# Redesigning a Minibinder for a Bacterial Transglutaminase

The target is a transglutaminase from an unclassified Mesorhizobium; the chain shown may be one domain of it.

Target sequence: MTTNGYAFAPPAARSFCARQARLCNPEGHVKQVKLTDQRMAELRRVNSSINAGIRERNDSSAGLGDDWRIPSKEGDCEDIAILKKSELMKRGWPASALLLTVAMLGGAGHTVLTVRTDKGDLILDNRTGAVRNWSQTSYRYFARQSQSESGKWLRIES

Starting binder, 64 residues: DLERLVRAFRRLAEERGNREGYDLFMRQVLGADPSDPEFYRQFIFFFAFVFQIPESEARRLARQ

Predicted complex (target, then binder):
Amino acid sequence: MTTNGYAFAPPAARSFCARQARLCNPEGHVKQVKLTDQRMAELRRVNSSINAGIRERNDSSAGLGDDWRIPSKEGDCEDIAILKKSELMKRGWPASALLLTVAMLGGAGHTVLTVRTDKGDLILDNRTGAVRNWSQTSYRYFARQSQSESGKWLRIES
Amino acid sequence: DLERLVRAFRRLAEERGNREGYDLFMRQVLGADPSDPEFYRQFIFFFAFVFQIPESEARRLARQ
Repeated sequence: MTTNGYAFAPPAARSFCARQARLCNPEGHVKQVKLTDQRMAELRRVNSSINAGIRERNDSSAGLGDDWRIPSKEGDCEDIAILKKSELMKRGWPASALLLTVAMLGGAGHTVLTVRTDKGDLILDNRTGAVRNWSQTSYRYFARQSQSESGKWLRIES
Repeated sequence: DLERLVRAFRRLAEERGNREGYDLFMRQVLGADPSDPEFYRQFIFFFAFVFQIPESEARRLARQ
């Protein structure tokens, strides 16, 4: 997953980062985590358990992003990705390798969590328990959080 | 035409009742360089993303 230049931040990201600064601060300078079998199993467990525990809410008005939040019972795809980032950080994963990512699928906007590893950029997605490399997904990726600049988003190439 | 883009976004945001999202996004748009070739592409992506419509529909609305 290659980036080139800055992107607009998603509309709700600024107010979300004000409320939840630690989820927007890349802290440390880890660009990629070493992907061990234990870490891969942990990614699969976190992805699957959160997908099962949070009921997806289809609410197109939330697409303006004023409701980016950590969910408890239900949320949209952004909320679910945010919870995964929060949970992995509690488990010691570096924020700088856990990047909220926006894309298109079939003409609809979608948000996932990108995990940068030495084995590739892996996608945690509320639509599947499988943890796949970004290149094995059907999304058209547009932008992700910066690994180094708090509150900044970068344009994803192709 | 930036005024058309802003008007289309504002109209749909008002129909959907989300003024905070509109205001936050417009701050970025007004601070960006509209002569940048990426400006239009990013505007259309987030227009489509925010309203959960195809990018082709966002482009059509932006021309009105």

Every structure and every change in binding described here was computed; none was measured.

1. Once F25→Y/F49→Y/Q52→K was in the sequence, predicted affinity was lower than that of the reference, at this point the starting binder. F25, on helix 2, had lain against target F8 and P11; Y25 kept only P11. On helix 3, Y49 held target V102 and G109, lost H110 and gained an H-bond to T111. In the loop that follows, the Q52 side chain had H-bonded to the backbone of target G109, whereas K52 only grazed G65 and E78. E55 gained contact with target M104. Losing the Q52 H-bond may have mattered, but the three changes were not separated. The reference stayed as it was.

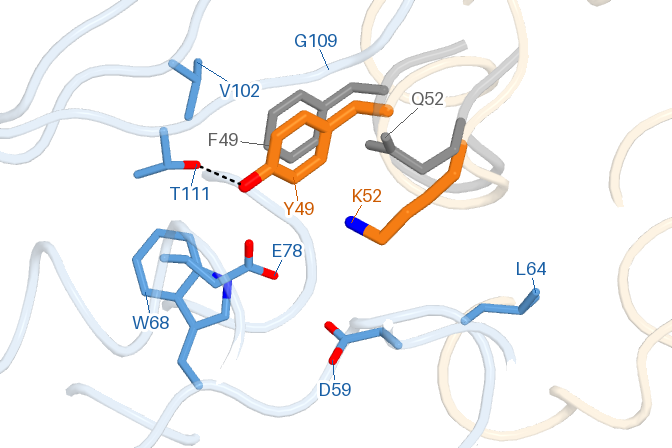
Binder changes F49→Y and Q52→K near target residues V102, G109, T111 and E78, with old side chains in gray, new ones in orange and the target in blue. Throughout, dashed lines are the polar contacts of just the one model drawn; a bond that most other predictions lack is treated as absent in the text.

2. The V29→L/F51→L/P54→S variant, set against the reference, was predicted to be a weaker binder of the target. On helix 2, L29 rested on target F8 just as V29 had. Position 51, on helix 3, had no lasting contact with the target before or after. In the loop, P54 had only brushed target G107, while S54 formed a backbone-to-backbone H-bond with it. These contacts do not explain the loss, since nothing substantial disappeared. The starting binder remained the reference.

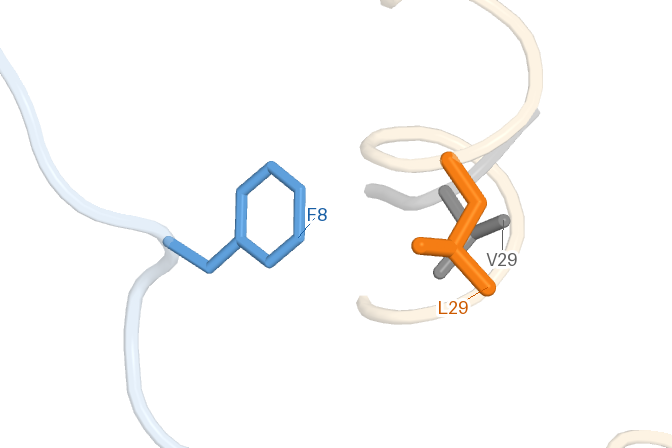
Binder change V29→L beside target F8.

3. Due to R16→Y/R41→W/F49→A, the predicted interaction was severely undermined. The model gave no dependable placement for this variant, so only the old contacts can be described. R16, on helix 1, had made no lasting contact. R41, on helix 3, had sat near target R155, which carries the same charge. F49 had covered target V102, G109 and H110. Alanine is much smaller than phenylalanine and probably could not fill that space, though the other two changes may have contributed. The reference was kept.

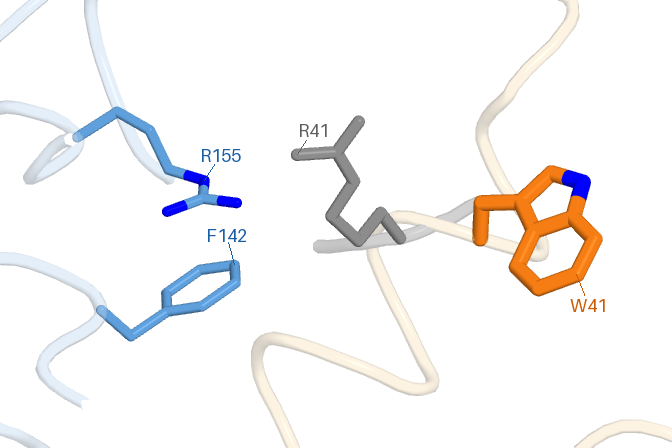
Binder change R41→W near target F142 and R155, with the variant laid onto the earlier design's pose.

4. Variant R16→Q/Q42→R/F45→H was annotated as strongly affinity-lowering, again by prediction. It too lacked a trustworthy pose. In the reference, the helix 3 residue Q42 used its side chain to H-bond to the backbone of target Y6 and F8, and also touched A7, F8 and F142. F45, on the same helix, lay against target V102, A103, M104 and F142. Histidine is more polar than phenylalanine and so probably suits that largely hydrophobic patch less well. The shares of Q42→R and F45→H cannot be told apart. The reference was unchanged.

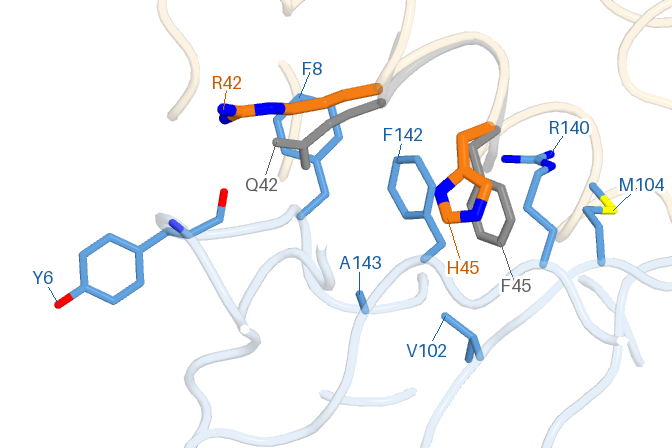
Binder changes F45→H and Q42→R near target Y6, F8, V102, M104 and F142, with the variant laid onto the earlier design's pose.

5. Once G21→L/L24→D/F49→Y was in the sequence, predicted affinity was higher. On helix 2, G21 had only grazed target P11, while L21 lay against A12 and D66. L24 had rested on target P11; D24 instead formed a salt bridge with R14. On helix 3, Y49 kept all of F49's contacts, with V102, G109 and H110, and added an H-bond to target T111. The binder also settled into a somewhat different pose. The opposite charges of D24 and target R14 offer one likely reason, but the three changes arrived together. All three were carried forward in the new reference.

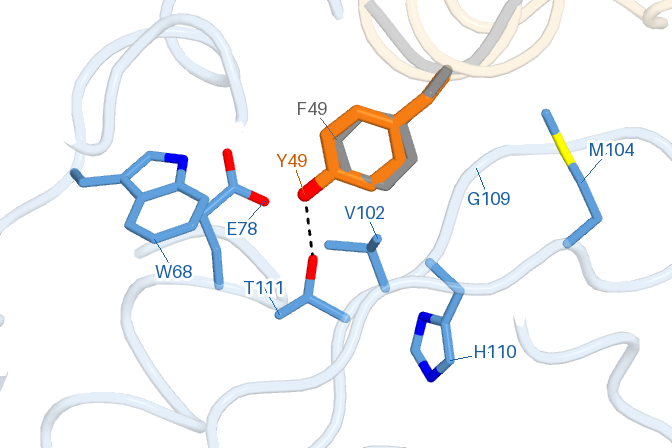
Binder change F49→Y near target V102, G109, H110 and T111.

6. The V29→A/F45→D variant, set against the new reference, was predicted to be a weaker binder of the target. A29 scarcely reached target F8, which V29 had covered. D45 formed a salt bridge with target R140 and kept F142, but lost V102, A103 and M104. Nearby, F46 gained target A143, A48 gained M104 and E38 gained further contact with R155, while Q42 lost its H-bond to the backbone of Y6. The new salt bridge probably did not repay the lost hydrophobic contact. The reference stayed.

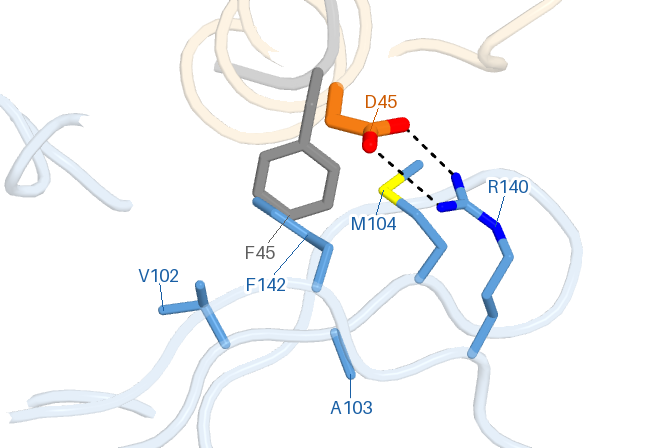
Binder change F45→D near target V102, A103, M104, R140 and F142.

7. Due to Y22→W/F39→L, the predicted interaction was essentially undisturbed. On helix 2, Y22 had touched target P11 and D66; W22 held no lasting contact with the target. On helix 3, L39 lay against target F8 as F39 had, which fits leucine being hydrophobic too. The contact lost at position 22 had apparently contributed little, unless the other change masked its cost. With no gain predicted, neither change was carried forward.

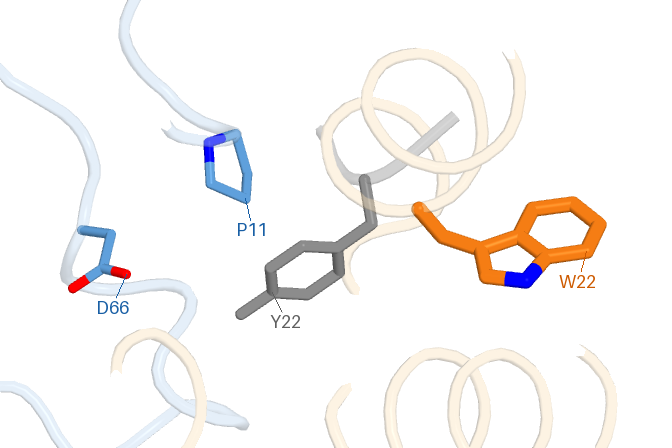
Binder change Y22→W near target P11 and D66.

8. Variant F25→Y/F45→E was annotated as strongly affinity-lowering in the predictions. Y25 kept both of F25's target contacts, F8 and P11. E45 formed a salt bridge with target R140 and still touched F142, but gave up V102, A103 and M104. F46 gained target A143 and Y49 gained F142, while Q42 lost both its contact with F142 and its H-bond to the backbone of Y6. A charged side chain probably fits poorly where phenylalanine had lain against hydrophobic residues. The reference was retained.

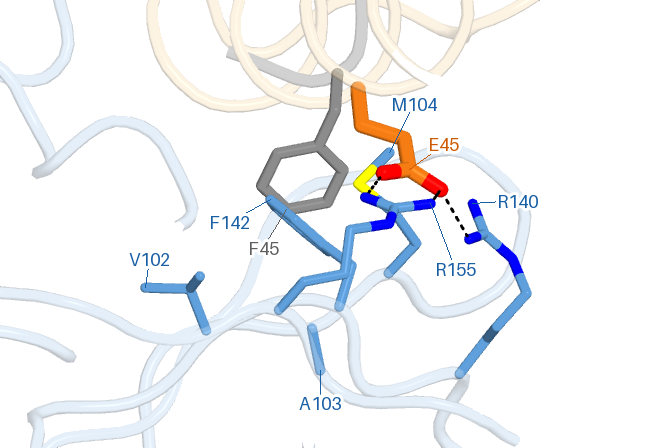
Binder change F45→E near target V102, A103, M104, R140 and F142.

9. Once F25→Y/Q52→K/P54→S was in the sequence, predicted affinity was lower. Y25 again kept target F8 and P11. K52 lost the contact with target G109 and the H-bond to its backbone, and did no more than brush D76. S54 lay more firmly against target G107 than P54 had. Q42 lost its H-bond to the backbone of Y6. Although lysine and target D76 carry opposite charges, no salt bridge formed, so the lost H-bonds probably went uncompensated. The reference held its place.

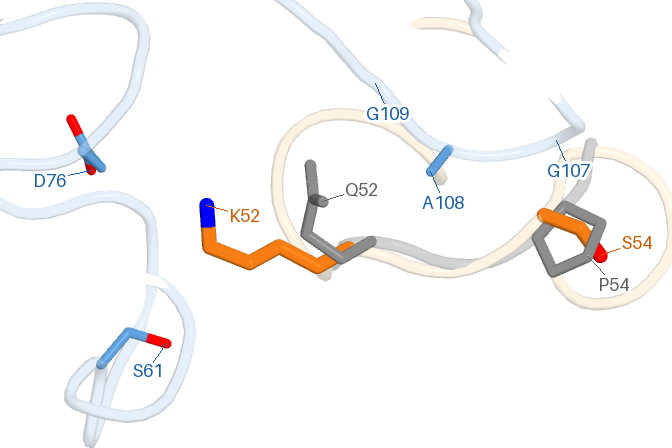
Binder changes Q52→K and P54→S near target D76, G107 and G109.

10. The F45→M/Y49→V variant, set against the reference, was predicted to be a far weaker binder of the target. M45 kept only target F142 of F45's four contacts. V49 lost V102, G109, H110 and the H-bond to T111, touching target L64 and M104 instead. The whole pose shifted: E38 still touched target R155 but without its salt bridge, F46 lost V102, and Q52 lost its H-bond to the backbone of G109. Valine is smaller than tyrosine and has no hydroxyl, a probable part of the loss. The reference did not change.

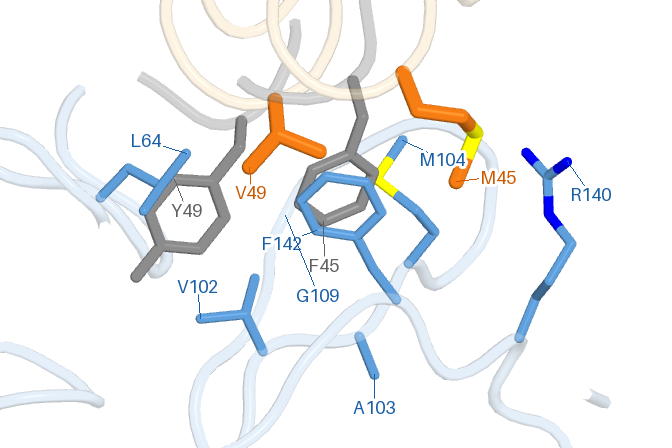
Binder changes Y49→V and F45→M near target L64, V102, M104, G109 and F142.

11. Due to F39→V/V50→T, the predicted interaction was reinforced. Both positions are on helix 3. V39 merely skimmed target F8, which F39 had covered, and T50 kept V50's contact with P11. On helix 1, F9 gained contact with target P11. That gain is modest beside what position 39 gave up, so the contacts do not clearly explain the improvement, nor do they show which change was responsible. Both were carried forward, and this design became the reference.

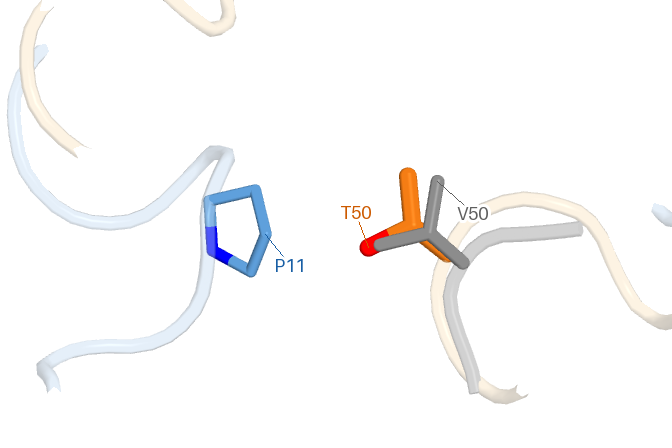
Binder change V50→T beside target P11.

12. Variant E38→Y/F46→Y was annotated as affinity-lowering, as a prediction. E38 had formed a salt bridge with target R155; Y38 touched R155 and F142 without one. Y46 kept all of F46's target contacts (F8, P10, P11, V102 and F142), and added A9 and an H-bond to the backbone of F8. Elsewhere, N18 and Y22 gained H-bonds to the backbone of target L64 and D66, while Q42 lost its H-bond to that of Y6. Tyrosine has no negative charge to pair with R155, which may outweigh the gains. The reference stood.

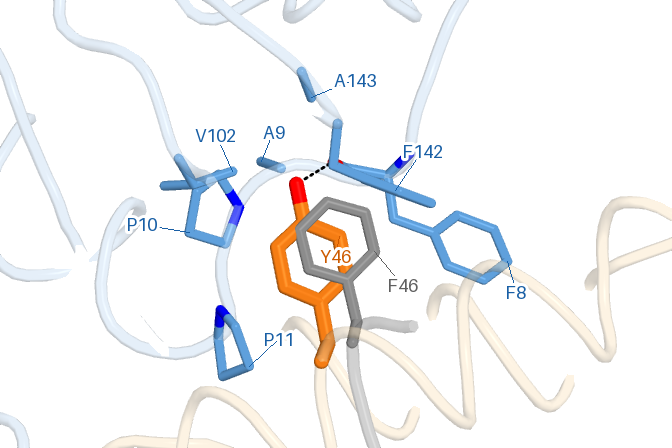
Binder change F46→Y near target F8, A9, P10, P11, V102 and F142.

13. Once E38→V/Q42→N/I53→V was in the sequence, predicted affinity was lower. V38 had no lasting contact with the target, so the salt bridge with R155 was gone. N42 still touched target A7, F8 and F142 and H-bonded to the backbone of F8, but not to that of Y6. V53, in the loop, brushed target G107 much as I53 had. Asparagine is shorter than glutamine, which may explain the missing H-bond; how much each change cost is unresolved. The reference was not replaced.

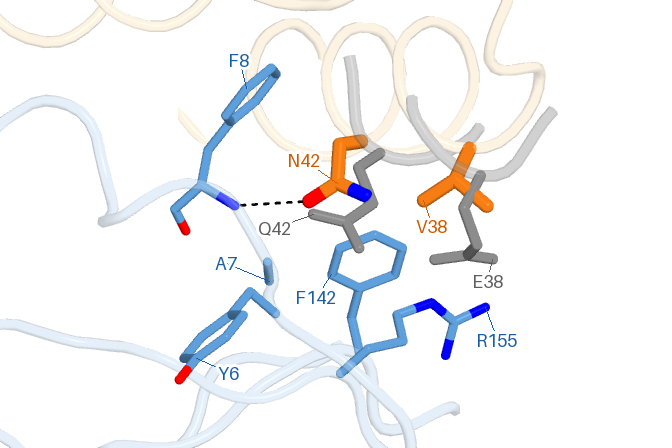
Binder changes Q42→N and E38→V near target Y6, A7, F8, F142 and R155.

14. The E14→R/Q52→R variant, set against the reference, was predicted to be an equivalent binder of the target. Position 14, on helix 1, had no lasting target contact with either residue. Q52 had touched target S72 and G109 and H-bonded to the backbone of G109. R52 gave all this up for salt bridges with target D76 and E78. The attraction between opposite charges probably offset what was lost. The reference was kept, with Q52 in place.

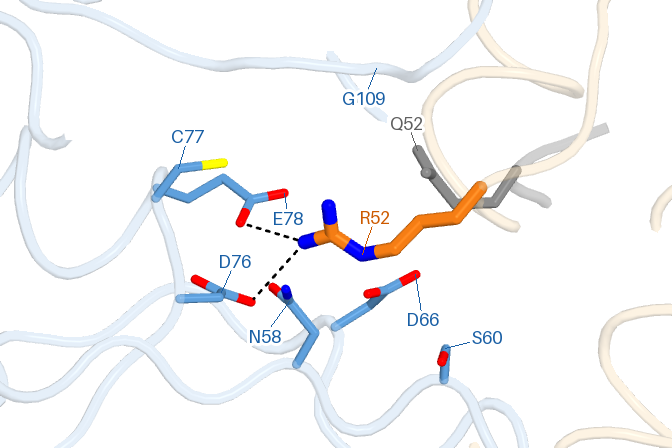
Binder change Q52→R near target D76, E78 and G109.

15. Due to L21→G/Q42→R/Y49→W, the predicted interaction was severely undermined, and no reliable pose emerged. In the reference, L21 lay against target A12, and Q42 H-bonded to the backbone of Y6 and F8. Y49 H-bonded to target E78 and T111 while covering V102, G109 and H110. Tryptophan is larger than tyrosine and lacks its hydroxyl, so it may not have fitted there, but any of the three changes could have done harm. The reference remained.

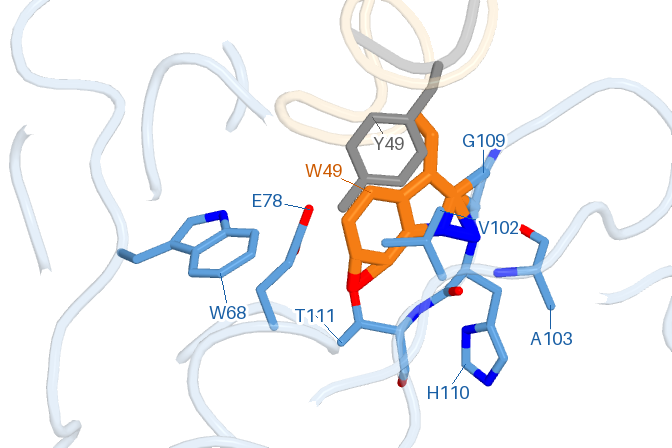
Binder change Y49→W near target E78, V102, G109, H110 and T111.

16. Variant L21→Q/E38→Y was annotated as affinity-lowering, once more by prediction. Q21 made only glancing contact with target P11, A12, S15 and D66, where L21 had rested on A12. Y38 touched target F142 and R155 but, as before, formed no salt bridge. Q42 lost its H-bond to the backbone of Y6. The missing negative charge at position 38 is a plausible cause, though the change at position 21 may share it. The reference was unaltered.

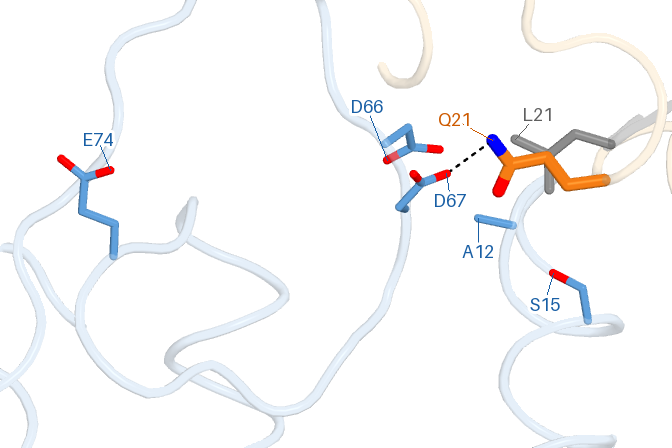
Binder change L21→Q near target A12, S15 and D66.

17. Once L21→I/Y22→E was in the sequence, predicted affinity was practically unchanged. I21 lost L21's contact with target A12. Y22 had touched target P11 and H-bonded to E74; E22 touched P11 and A12 and H-bonded to S15 instead. One polar contact thus replaced another, which may be why the balance held. Neither change entered the reference.

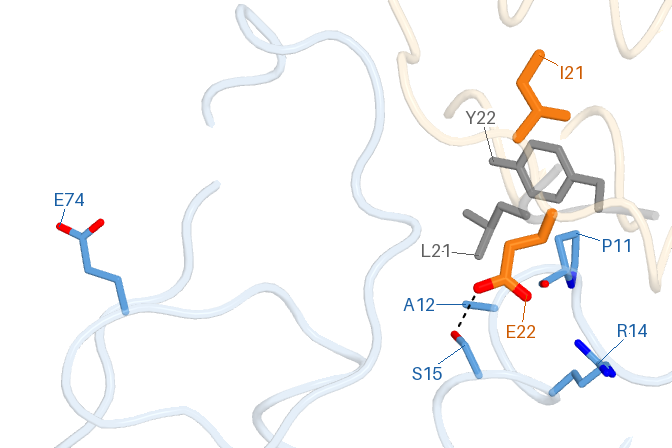
Binder changes Y22→E and L21→I near target P11, A12, S15 and E74.

18. The F9→W/V29→A/Y49→D variant, set against the reference, was predicted to be a far weaker binder of the target. W9 kept F9's contact with target P11. A29 lost F8. D49 retained only G109, without V102, H110 or the H-bonds to E78 and T111, and the pose shifted. Aspartate is smaller than tyrosine and has no aromatic ring, so it probably could not cover the same surface. The reference stood.

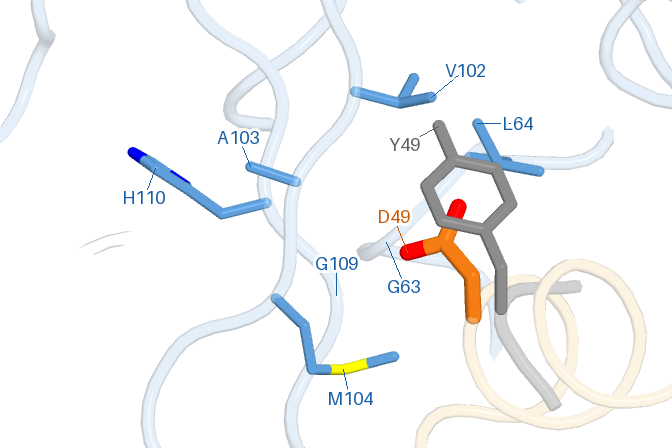
Binder change Y49→D near target V102, G109 and H110.

The overall best was therefore the design of paragraph 11, which carries G21→L/L24→D/F39→V/F49→Y/V50→T and is predicted to bind far more strongly than the starting binder.

Final binder: DLERLVRAFRRLAEERGNRELYDDFMRQVLGADPSDPEVYRQFIFFFAYTFQIPESEARRLARQ

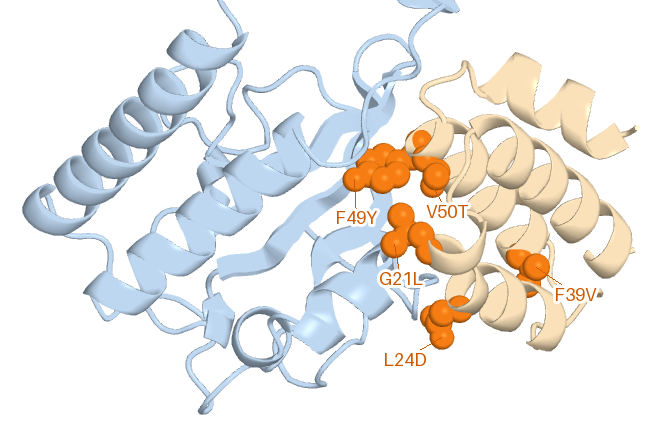
The whole final complex, with the target in pale blue, the binder in pale orange and the side chains that differ from the start as orange spheres.

What this target wants, as far as the predictions go, is a helix 3 with a hydrophobic, aromatic face and a few well-placed polar groups. Position 45 favors phenylalanine against target V102, A103, M104 and F142: histidine, aspartate, glutamate and methionine all appeared in weaker designs, even where an acid reached R140. Position 49 favors tyrosine, which covers V102, G109 and H110 and can H-bond to T111; alanine, valine, tryptophan and aspartate all appeared in far weaker designs. None of these was tested alone.

Around this core, position 42 favors glutamine, whose side chain reaches the backbone of target Y6 and F8; arginine and asparagine came only in weaker designs. Position 38 favors glutamate opposite R155, and tyrosine or valine is best avoided there. At position 52, glutamine or arginine looks acceptable and lysine does not. On helix 2, D24 suits target R14, and a hydrophobic residue at position 29 covers F8, though alanine seems too small.

Positions 21, 22 and 39 look more forgiving, since some replacements there left predicted binding level or accompanied a gain. The value of tyrosine at 25 or 46 remains open, because each was tried only alongside other changes.